The starting design is an antibody Fv that sits with both chains against a glycosyltransferase family 32 protein from Bacteroides fragilis. All structures and binding outcomes here are computational predictions from a model, not measured results.

Target sequence: MIPKIIHYCWLSKEKQSPFIQGCIRSWRKIMPDYQIICWDVNRFDLNLSPFAKEAYEKRKWAFAADYIRLFALYNYGGVFFDFYVRGFKRFYAFLNH

Starting design: VH: EVQLVQSGPELKKPGASVKVSCKASGYTFTYFPINWVRQAPGQGLEWMGWIKTGSGKRTYADDFKGRFVFSLDTSVSTAYLQISSLKAEDTAVYYCERDPLPPNWGQGTLVTVSS VL: DIQVTQSPSSLSASVGDRVTITCITSTDDEDKLNWYQQKPGKVPKLLISGAYTLVPGVPSRFSGSGSGTDFTLTISSLQPEDVATYYCLQLYGELRTFGQGTKVEIK

Modelled complex:
Amino acid sequence: MIPKIIHYCWLSKEKQSPFIQGCIRSWRKIMPDYQIICWDVNRFDLNLSPFAKEAYEKRKWAFAADYIRLFALYNYGGVFFDFYVRGFKRFYAFLNH
Amino acid sequence: EVQLVQSGPELKKPGASVKVSCKASGYTFTYFPINWVRQAPGQGLEWMGWIKTGSGKRTYADDFKGRFVFSLDTSVSTAYLQISSLKAEDTAVYYCERDPLPPNWGQGTLVTVSS
Amino acid sequence: DIQVTQSPSSLSASVGDRVTITCITSTDDEDKLNWYQQKPGKVPKLLISGAYTLVPGVPSRFSGSGSGTDFTLTISSLQPEDVATYYCLQLYGELRTFGQGTKVEIK
Repeated sequence: MIPKIIHYCWLSKEKQSPFIQGCIRSWRKIMPDYQIICWDVNRFDLNLSPFAKEAYEKRKWAFAADYIRLFALYNYGGVFFDFYVRGFKRFYAFLNH
Repeated sequence: EVQLVQSGPELKKPGASVKVSCKASGYTFTYFPINWVRQAPGQGLEWMGWIKTGSGKRTYADDFKGRFVFSLDTSVSTAYLQISSLKAEDTAVYYCERDPLPPNWGQGTLVTVSS
Repeated sequence: DIQVTQSPSSLSASVGDRVTITCITSTDDEDKLNWYQQKPGKVPKLLISGAYTLVPGVPSRFSGSGSGTDFTLTISSLQPEDVATYYCLQLYGELRTFGQGTKVEIK
């Protein structure tokens, strides 16, 4: 059985917008038994990947998140919800069906 | 199975130093930070700070900047807490804890500082 | 400075009573607040993560609520085995801050 964990990345130091927080709250409503793990640069050690570190330093969040997604799923299993990929709006709409 | 096993209790005199170990098993040690938490007898939990086990980067809570030093030996998957110039008020149980969820706590190490 | 104020500091209630413990934070943590239970002589045990999510194996009488800076742990029907000290933990940036704890006793 897939572990009941939702992973997502938030790599900038900016506060999450009301739209982003609304997405996360909708996950809690739809999947109330899932734990949610936010991967930020305090939780993920960038020194684990020169690729992720370089992408982060260049503010290329989607590229850094690609490594972190694999890392999170490998170590914990579960599902990864992505704010940084093209089509994230379509992905969010899919989960609401 | 993730486990954090800490070194045994310590009895020290004021002015001495102590080094508490926290040996990790069941996962890749360098992937996850180690937190240190203090609990004085009859008191609450205090977060002391953490160390990123991949880079060795340390973050200390304000009250623990000084005599408290986090370190690592990645070859044996072990984190260390060193306390120098021990004071009676350092008497406490010291826990290590793996971040993130689910948390795995060490069993705690009682350090007693008494003349 | 990050402050986490937990109340009450202690309470005494009868078996079956509804118990509420509050945690007020000085900063909005985007609901990154955990609740811990610690029985005497034992390591802390996580009850609730992300303010709301019950950890597997924790009895359903425990629940979390609140948002922003105001959070509540509720025990819907206090049982003898719930005698413990309860802590909230705020995760804000690189910092972690425990509340002062709430000692729960049976009267």

Residues are numbered sequentially along each chain, not by an antibody scheme. Heavy-chain Tyr31 and Phe32 cover a helical patch formed by target Leu48, Phe71, Asn75 and Tyr76. CDR-H2 meets the target loop around Asp45, and heavy-chain Asp99 forms a salt bridge with target Arg43. The light chain reaches target Lys15 and Gln16 in a loop, Arg28 in a helix, and Gln35 and Cys38 in a strand.

## Round 1: light-chain Lys32

Light-chain p.Lys32Trp, in CDR-L1, is disfavored by the calculation. The lysine rests against target Cys38, whereas the tryptophan variant cannot be placed reliably on the target. A rigid indole may not fit where a flexible chain does, but no dependable contacts are available to confirm this.

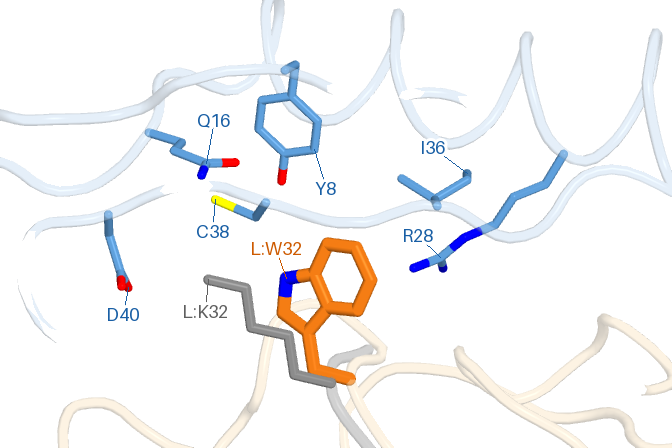
Light-chain p.Lys32Trp, with the old side chain in gray, the new one in orange, and target residues including Ile36, Cys38 and Asp40 in blue. Dashes in these pictures mark polar contacts in a single prediction; the description keeps to bonds found in a majority of the models.

## Round 2: light-chain Leu91

In CDR-L3, light-chain p.Leu91Gly is predicted to strengthen binding and becomes part of the working design. Leucine only grazes target Arg43, and glycine makes no persistent contact. Elsewhere, light-chain Asp31 gains a salt bridge with target Arg25, and light-chain Gly50 a backbone hydrogen bond to target Arg28. Removing the side chain may let the neighboring loops settle against this helix.

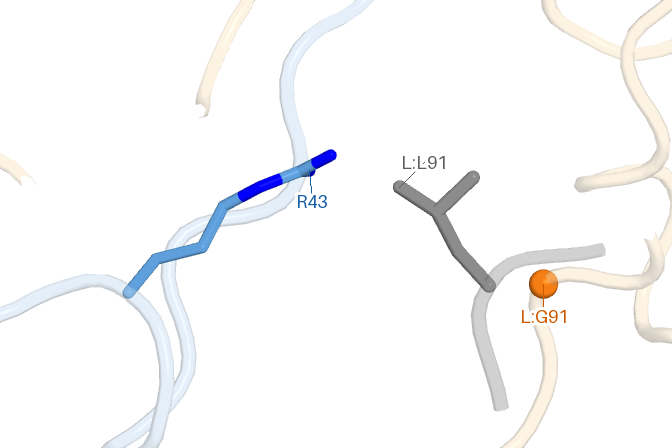
Light-chain p.Leu91Gly beside target Arg43.

## Round 3: light-chain Gly93

Light-chain p.Gly93Asp, also in CDR-L3, comes out behind in the prediction. Glycine now only brushes target Asn42, while aspartate hydrogen-bonds to it and forms a salt bridge with target Lys13. However, light-chain Ser49 and Gly50 lose their hydrogen bonds to target Gln35 and Arg28, and heavy-chain Pro100 leaves target Ile37. These losses apparently outweigh the local gains.

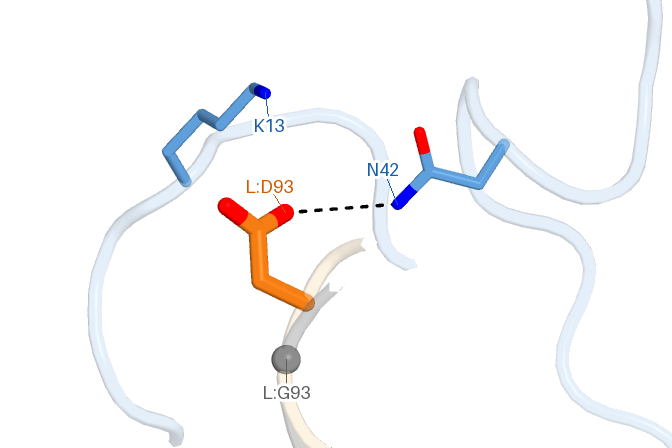
Light-chain p.Gly93Asp with target Lys13 and Asn42.

## Round 4: light-chain Glu30

The calculation disfavors light-chain p.Glu30Asp in CDR-L1. Glutamate lies against target Gln16 and hydrogen-bonds to its backbone. Aspartate bonds to target Gln21 instead, and light-chain Tyr92 loses contact with target Lys15. Since the charge is unchanged, shorter reach is the likely cause.

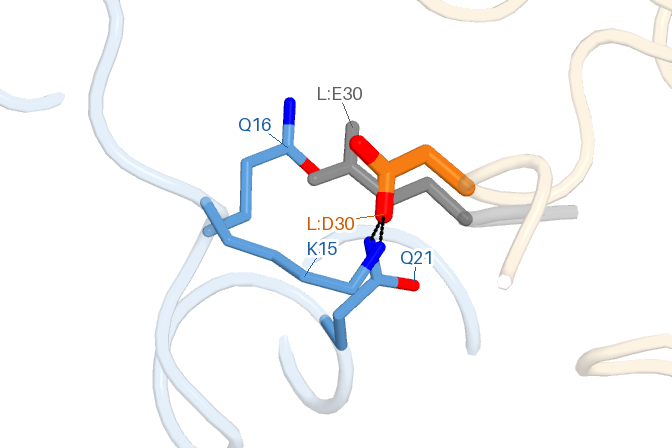
Light-chain p.Glu30Asp near target Lys15, Gln16 and Gln21.

## Round 5: light-chain Asp28

Light-chain p.Asp28Thr, in CDR-L1, leaves the prediction essentially unchanged and is not carried forward. Both residues hydrogen-bond to target Lys15 through their own backbone, which may explain why exchanging the side chain matters little.

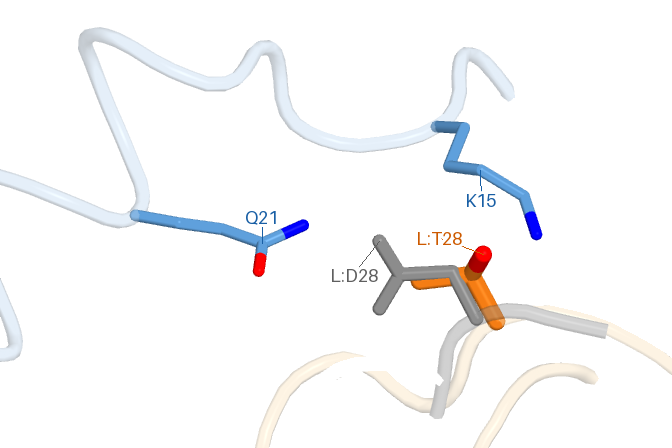
Light-chain p.Asp28Thr with target Lys15 and Gln21.

## Round 6: heavy-chain Gly54

Heavy-chain p.Gly54Lys, in CDR-H2, comes out ahead in the prediction and joins light-chain p.Leu91Gly in the working design. The backbone hydrogen bond to target Asp45 persists, and the new side chain lies along target Asp45, Asn47 and Leu48. Its methylene groups probably cover surface that glycine leaves open, and its charge may suit the nearby carboxylate.

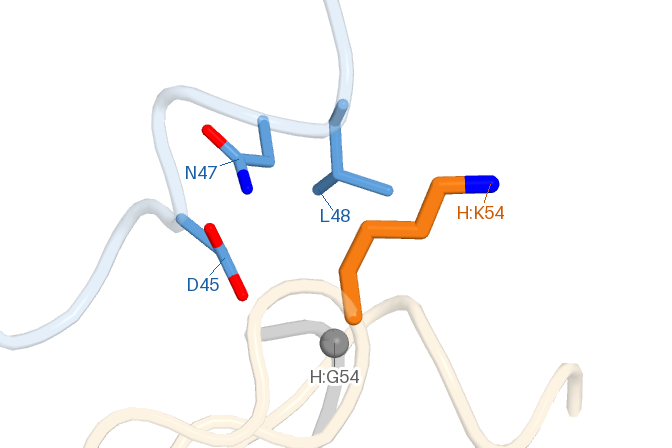
Heavy-chain p.Gly54Lys alongside target Asp45, Asn47 and Leu48.

## Round 7: heavy-chain Tyr31

In CDR-H1, heavy-chain p.Tyr31Ile is predicted to weaken binding. Tyrosine spans target Leu48, Phe71 and Asn75, but isoleucine reaches only Phe71. Heavy-chain Phe32 and Arg98 also lose contacts with target Asn75 and Tyr76, respectively, although light-chain Thr53 gains a hydrogen bond to the backbone of target Tyr34. The patch seems to need the breadth of a ring as well as hydrophobicity.

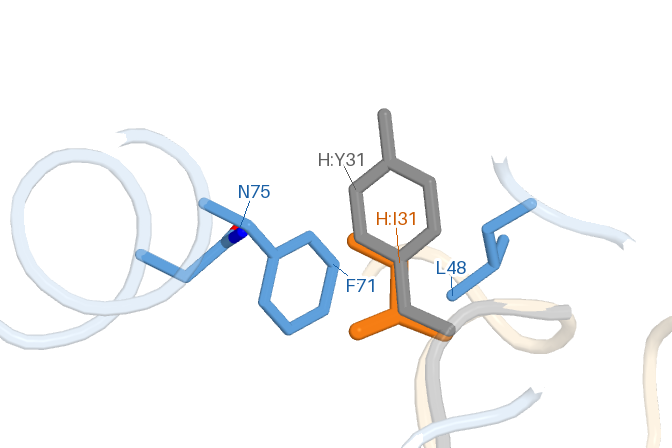
Heavy-chain p.Tyr31Ile with target Leu48, Phe71 and Asn75.

## Round 8: light-chain Glu30

Light-chain p.Glu30Trp falls behind the working design in the prediction. Glutamate contacts target Gln16 and Gln21, whereas tryptophan lies against target Ile24, Arg25, Arg28 and Ile36. Light-chain Asp31 and Thr53 gain hydrogen bonds, but light-chain Asp28 releases target Lys15, and heavy-chain Arg98 releases target Tyr76. The new packing appears not to repay the lost hold on the target's Lys15–Gln16 loop.

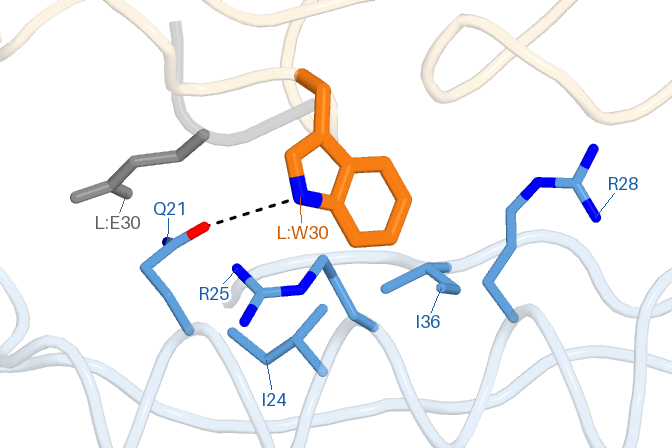
Light-chain p.Glu30Trp, with the old binder superposed on the new pose, near target Gln21, Ile24, Arg25, Arg28 and Ile36.

## Round 9: heavy-chain Ser55

Heavy-chain p.Ser55Thr, in CDR-H2, is disfavored by the calculation. Serine hydrogen-bonds to target Asp45 through both backbone and hydroxyl. Threonine retains only the contact with target Asn47, and heavy-chain Lys54 also loses its backbone bond to target Asp45. The added methyl group plausibly disturbs the loop geometry that aligns these donors.

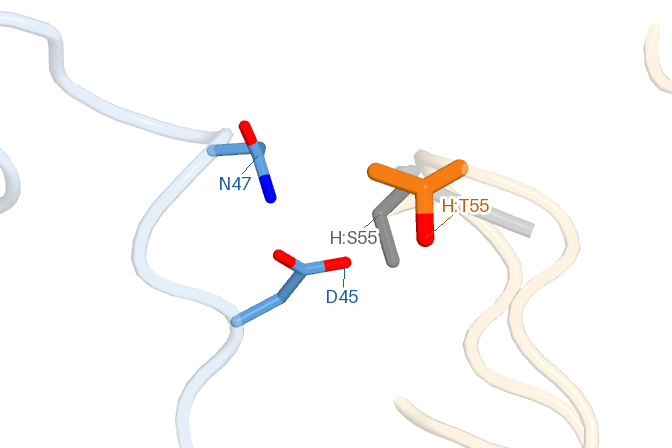
Heavy-chain p.Ser55Thr beside target Asp45 and Asn47.

## Round 10: light-chain Thr53

With light-chain p.Thr53Arg in CDR-L2, binding is predicted to weaken. Arginine keeps threonine's contact with target Gln35 and adds one with target Tyr34, so the contacts do not explain the result.

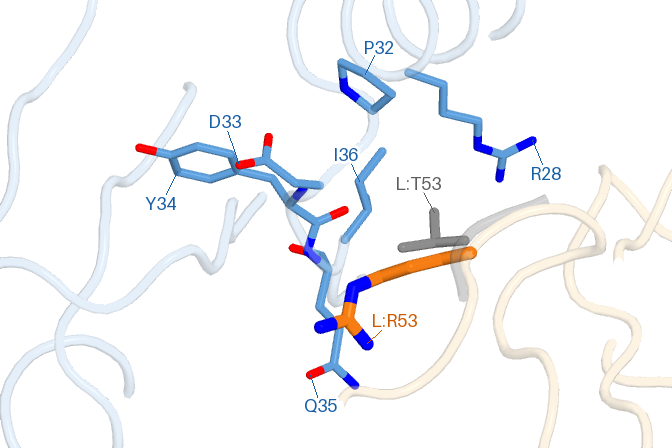
Light-chain p.Thr53Arg near target Arg28 and the target segment from Pro32 to Ile36.

## Round 11: light-chain Glu30

Light-chain p.Glu30Asp, now made in a design carrying heavy-chain Lys54, again comes out behind in the prediction. Aspartate loses the hydrogen bond to the backbone of target Gln16 and scarcely reaches that residue or target Gln21. Light-chain Asp28 gains a salt bridge with target Lys15, but light-chain Asp31 loses its bridge with target Arg25, and light-chain Tyr92 leaves target Lys15. Side-chain length again seems to matter.

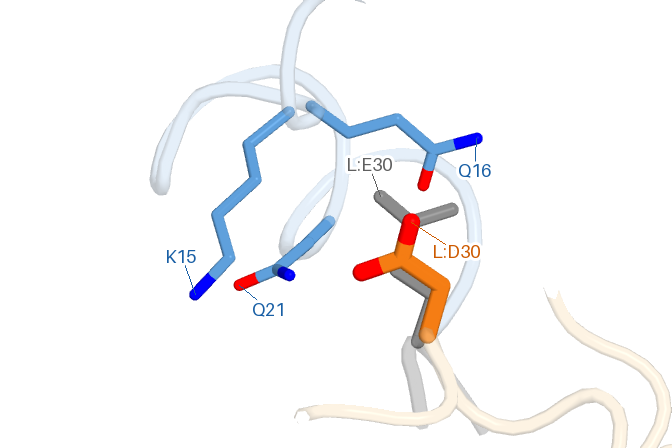
Light-chain p.Glu30Asp with target Lys15, Gln16 and Gln21.

## Round 12: heavy-chain Lys52

Heavy-chain p.Lys52Asn, in CDR-H2, is strongly disfavored by the calculation. Lysine hydrogen-bonds to the backbone of target Val41 and rests against target Asn42 and Asp45. The asparagine variant yields no trustworthy bound arrangement. Loss of length, positive charge or both may be responsible.

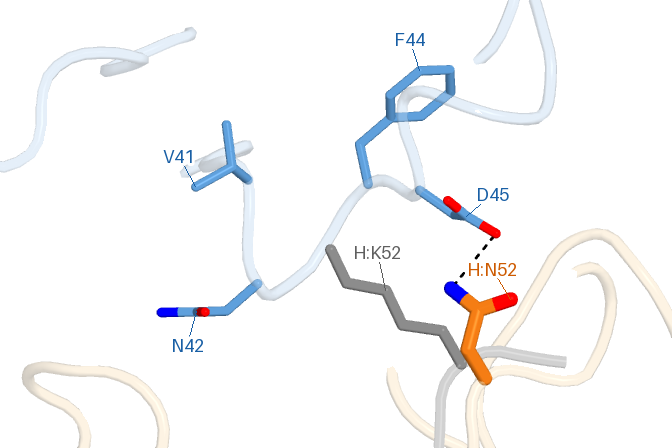
Heavy-chain p.Lys52Asn near target Val41, Asn42, Phe44 and Asp45.

## Round 13: heavy-chain Lys52

Heavy-chain p.Lys52Arg is favored by the calculation and enters the working design. Arginine stays against target Asp45 but gives up the contacts with target Val41 and Asn42, and light-chain Leu54 loses a backbone hydrogen bond to target Gln35. In return, heavy-chain Phe32 reaches target Trp39, while heavy-chain Pro33 and Trp50 meet target Arg43. Together with the asparagine result, this suggests a preference for a long, basic side chain, with arginine perhaps helping through the packing of its neighbors.

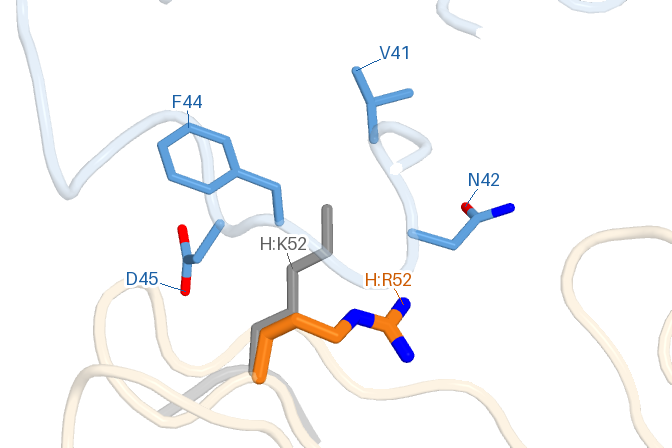
Heavy-chain p.Lys52Arg near target Val41, Asn42, Phe44 and Asp45.

## Round 14: heavy-chain Pro100

In CDR-H3, heavy-chain p.Pro100Arg is predicted to weaken binding. Proline nestles among target Ile37, Trp39, Arg43 and Tyr76. Arginine keeps only the last of these and hydrogen-bonds to the backbone of target Asn75. The light chain gains polar contacts, but heavy-chain Phe32 leaves target Trp39 and Phe71, and heavy-chain Pro33 leaves target Arg43. A long, charged residue seems poorly suited to this largely nonpolar site.

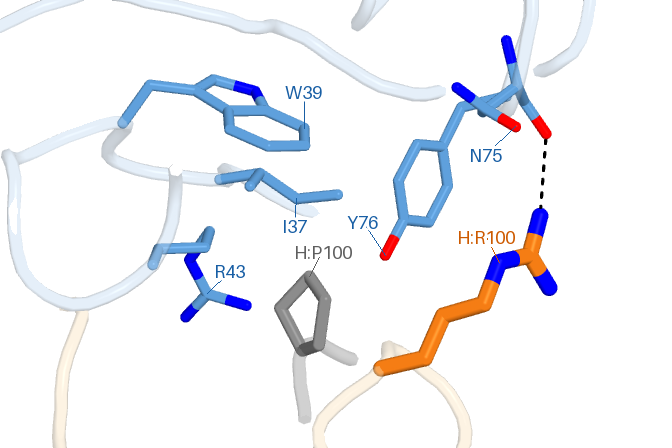
Heavy-chain p.Pro100Arg with target Ile37, Trp39, Arg43, Asn75 and Tyr76.

## Round 15: heavy-chain Asp99

Heavy-chain p.Asp99Gln, also in CDR-H3, comes out behind in the prediction. The salt bridge with target Arg43 gives way to a glancing contact, and light-chain Asp28 loses a hydrogen bond to target Gln21. The negative charge may be especially useful because light-chain Arg96 also lies close to the target arginine.

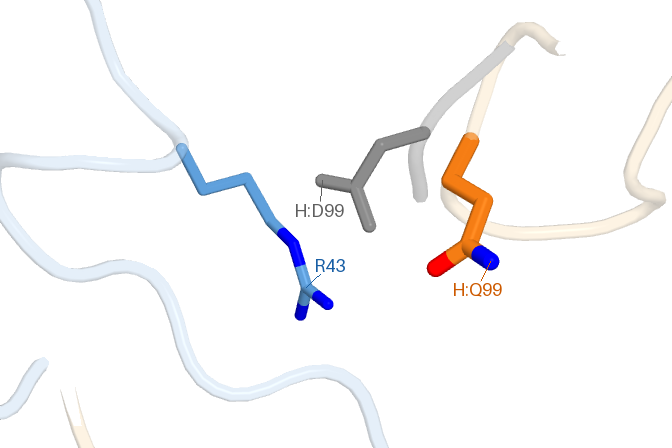
Heavy-chain p.Asp99Gln beside target Arg43.

## Round 16: heavy-chain Phe32

The calculation disfavors heavy-chain p.Phe32Val in CDR-H1. Phenylalanine contacts target Trp39, Phe71, Asn75 and Tyr76, whereas valine only skims Tyr76. Heavy-chain Trp50, Arg98 and Pro100 also lose contacts with target Arg43, Tyr76 and Ile37, respectively. The ring probably both fills this aromatic patch and steadies the surrounding interface.

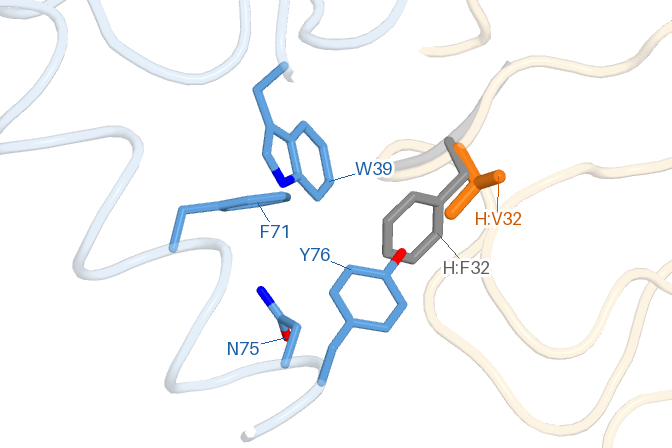
Heavy-chain p.Phe32Val with target Trp39, Phe71, Asn75 and Tyr76.

## Round 17: heavy-chain Pro100

Heavy-chain p.Pro100Ile is predicted to weaken binding. Isoleucine retains target Trp39, Arg43 and Tyr76 but misses Ile37. Heavy-chain Phe32 also leaves target Trp39, and heavy-chain Arg98 loses its hydrogen bond to target Tyr76. Since charged and nonpolar replacements both fall behind, proline's compact shape or backbone constraint is probably what counts.

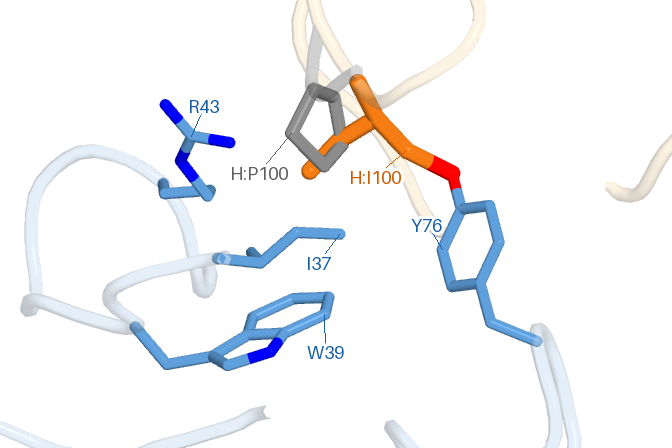
Heavy-chain p.Pro100Ile among target Ile37, Trp39, Arg43 and Tyr76.

## The final design and the target's preferences

The best design overall is that of round 13, which combines light-chain p.Leu91Gly with heavy-chain p.Gly54Lys and p.Lys52Arg. It comes out far ahead of the starting design in the prediction, and its interface is modelled with confidence.

Final design: VH: EVQLVQSGPELKKPGASVKVSCKASGYTFTYFPINWVRQAPGQGLEWMGWIRTKSGKRTYADDFKGRFVFSLDTSVSTAYLQISSLKAEDTAVYYCERDPLPPNWGQGTLVTVSS VL: DIQVTQSPSSLSASVGDRVTITCITSTDDEDKLNWYQQKPGKVPKLLISGAYTLVPGVPSRFSGSGSGTDFTLTISSLQPEDVATYYCLQGYGELRTFGQGTKVEIK

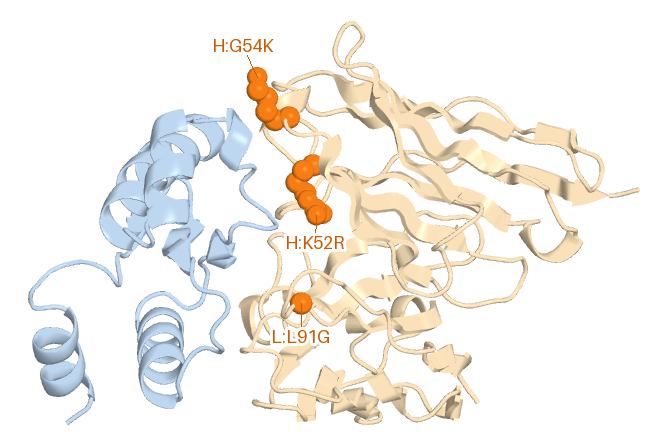
The whole final complex, with the target in pale blue, the binder in pale orange, and side chains that differ from the start as orange spheres.

On the heavy chain, the predictions favor aromatic rings at positions 31 and 32 against the target patch around Phe71, proline at 100 beside target Ile37 and Trp39, and an acid at 99 opposite target Arg43. Around target Asp45, they favor long, basic residues at heavy-chain positions 52 and 54, arginine and lysine respectively, with a small hydrogen-bonding serine at 55.

On the light chain, they favor glutamate at 30 for its reach to target Gln16, lysine over tryptophan at 32, threonine over arginine at 53, and glycine at 91 and 93. Position 28, which holds target Lys15 through its backbone, accepts either aspartate or threonine.

The predictions argue against shortening side chains that reach polar partners, replacing the CDR-H1 rings with branched aliphatic residues, and placing tryptophan at light-chain position 30 or 32. They also discourage substitutions that win local contacts at the expense of established ones across the interface, so even a conservative exchange is best judged by its effect on both chains.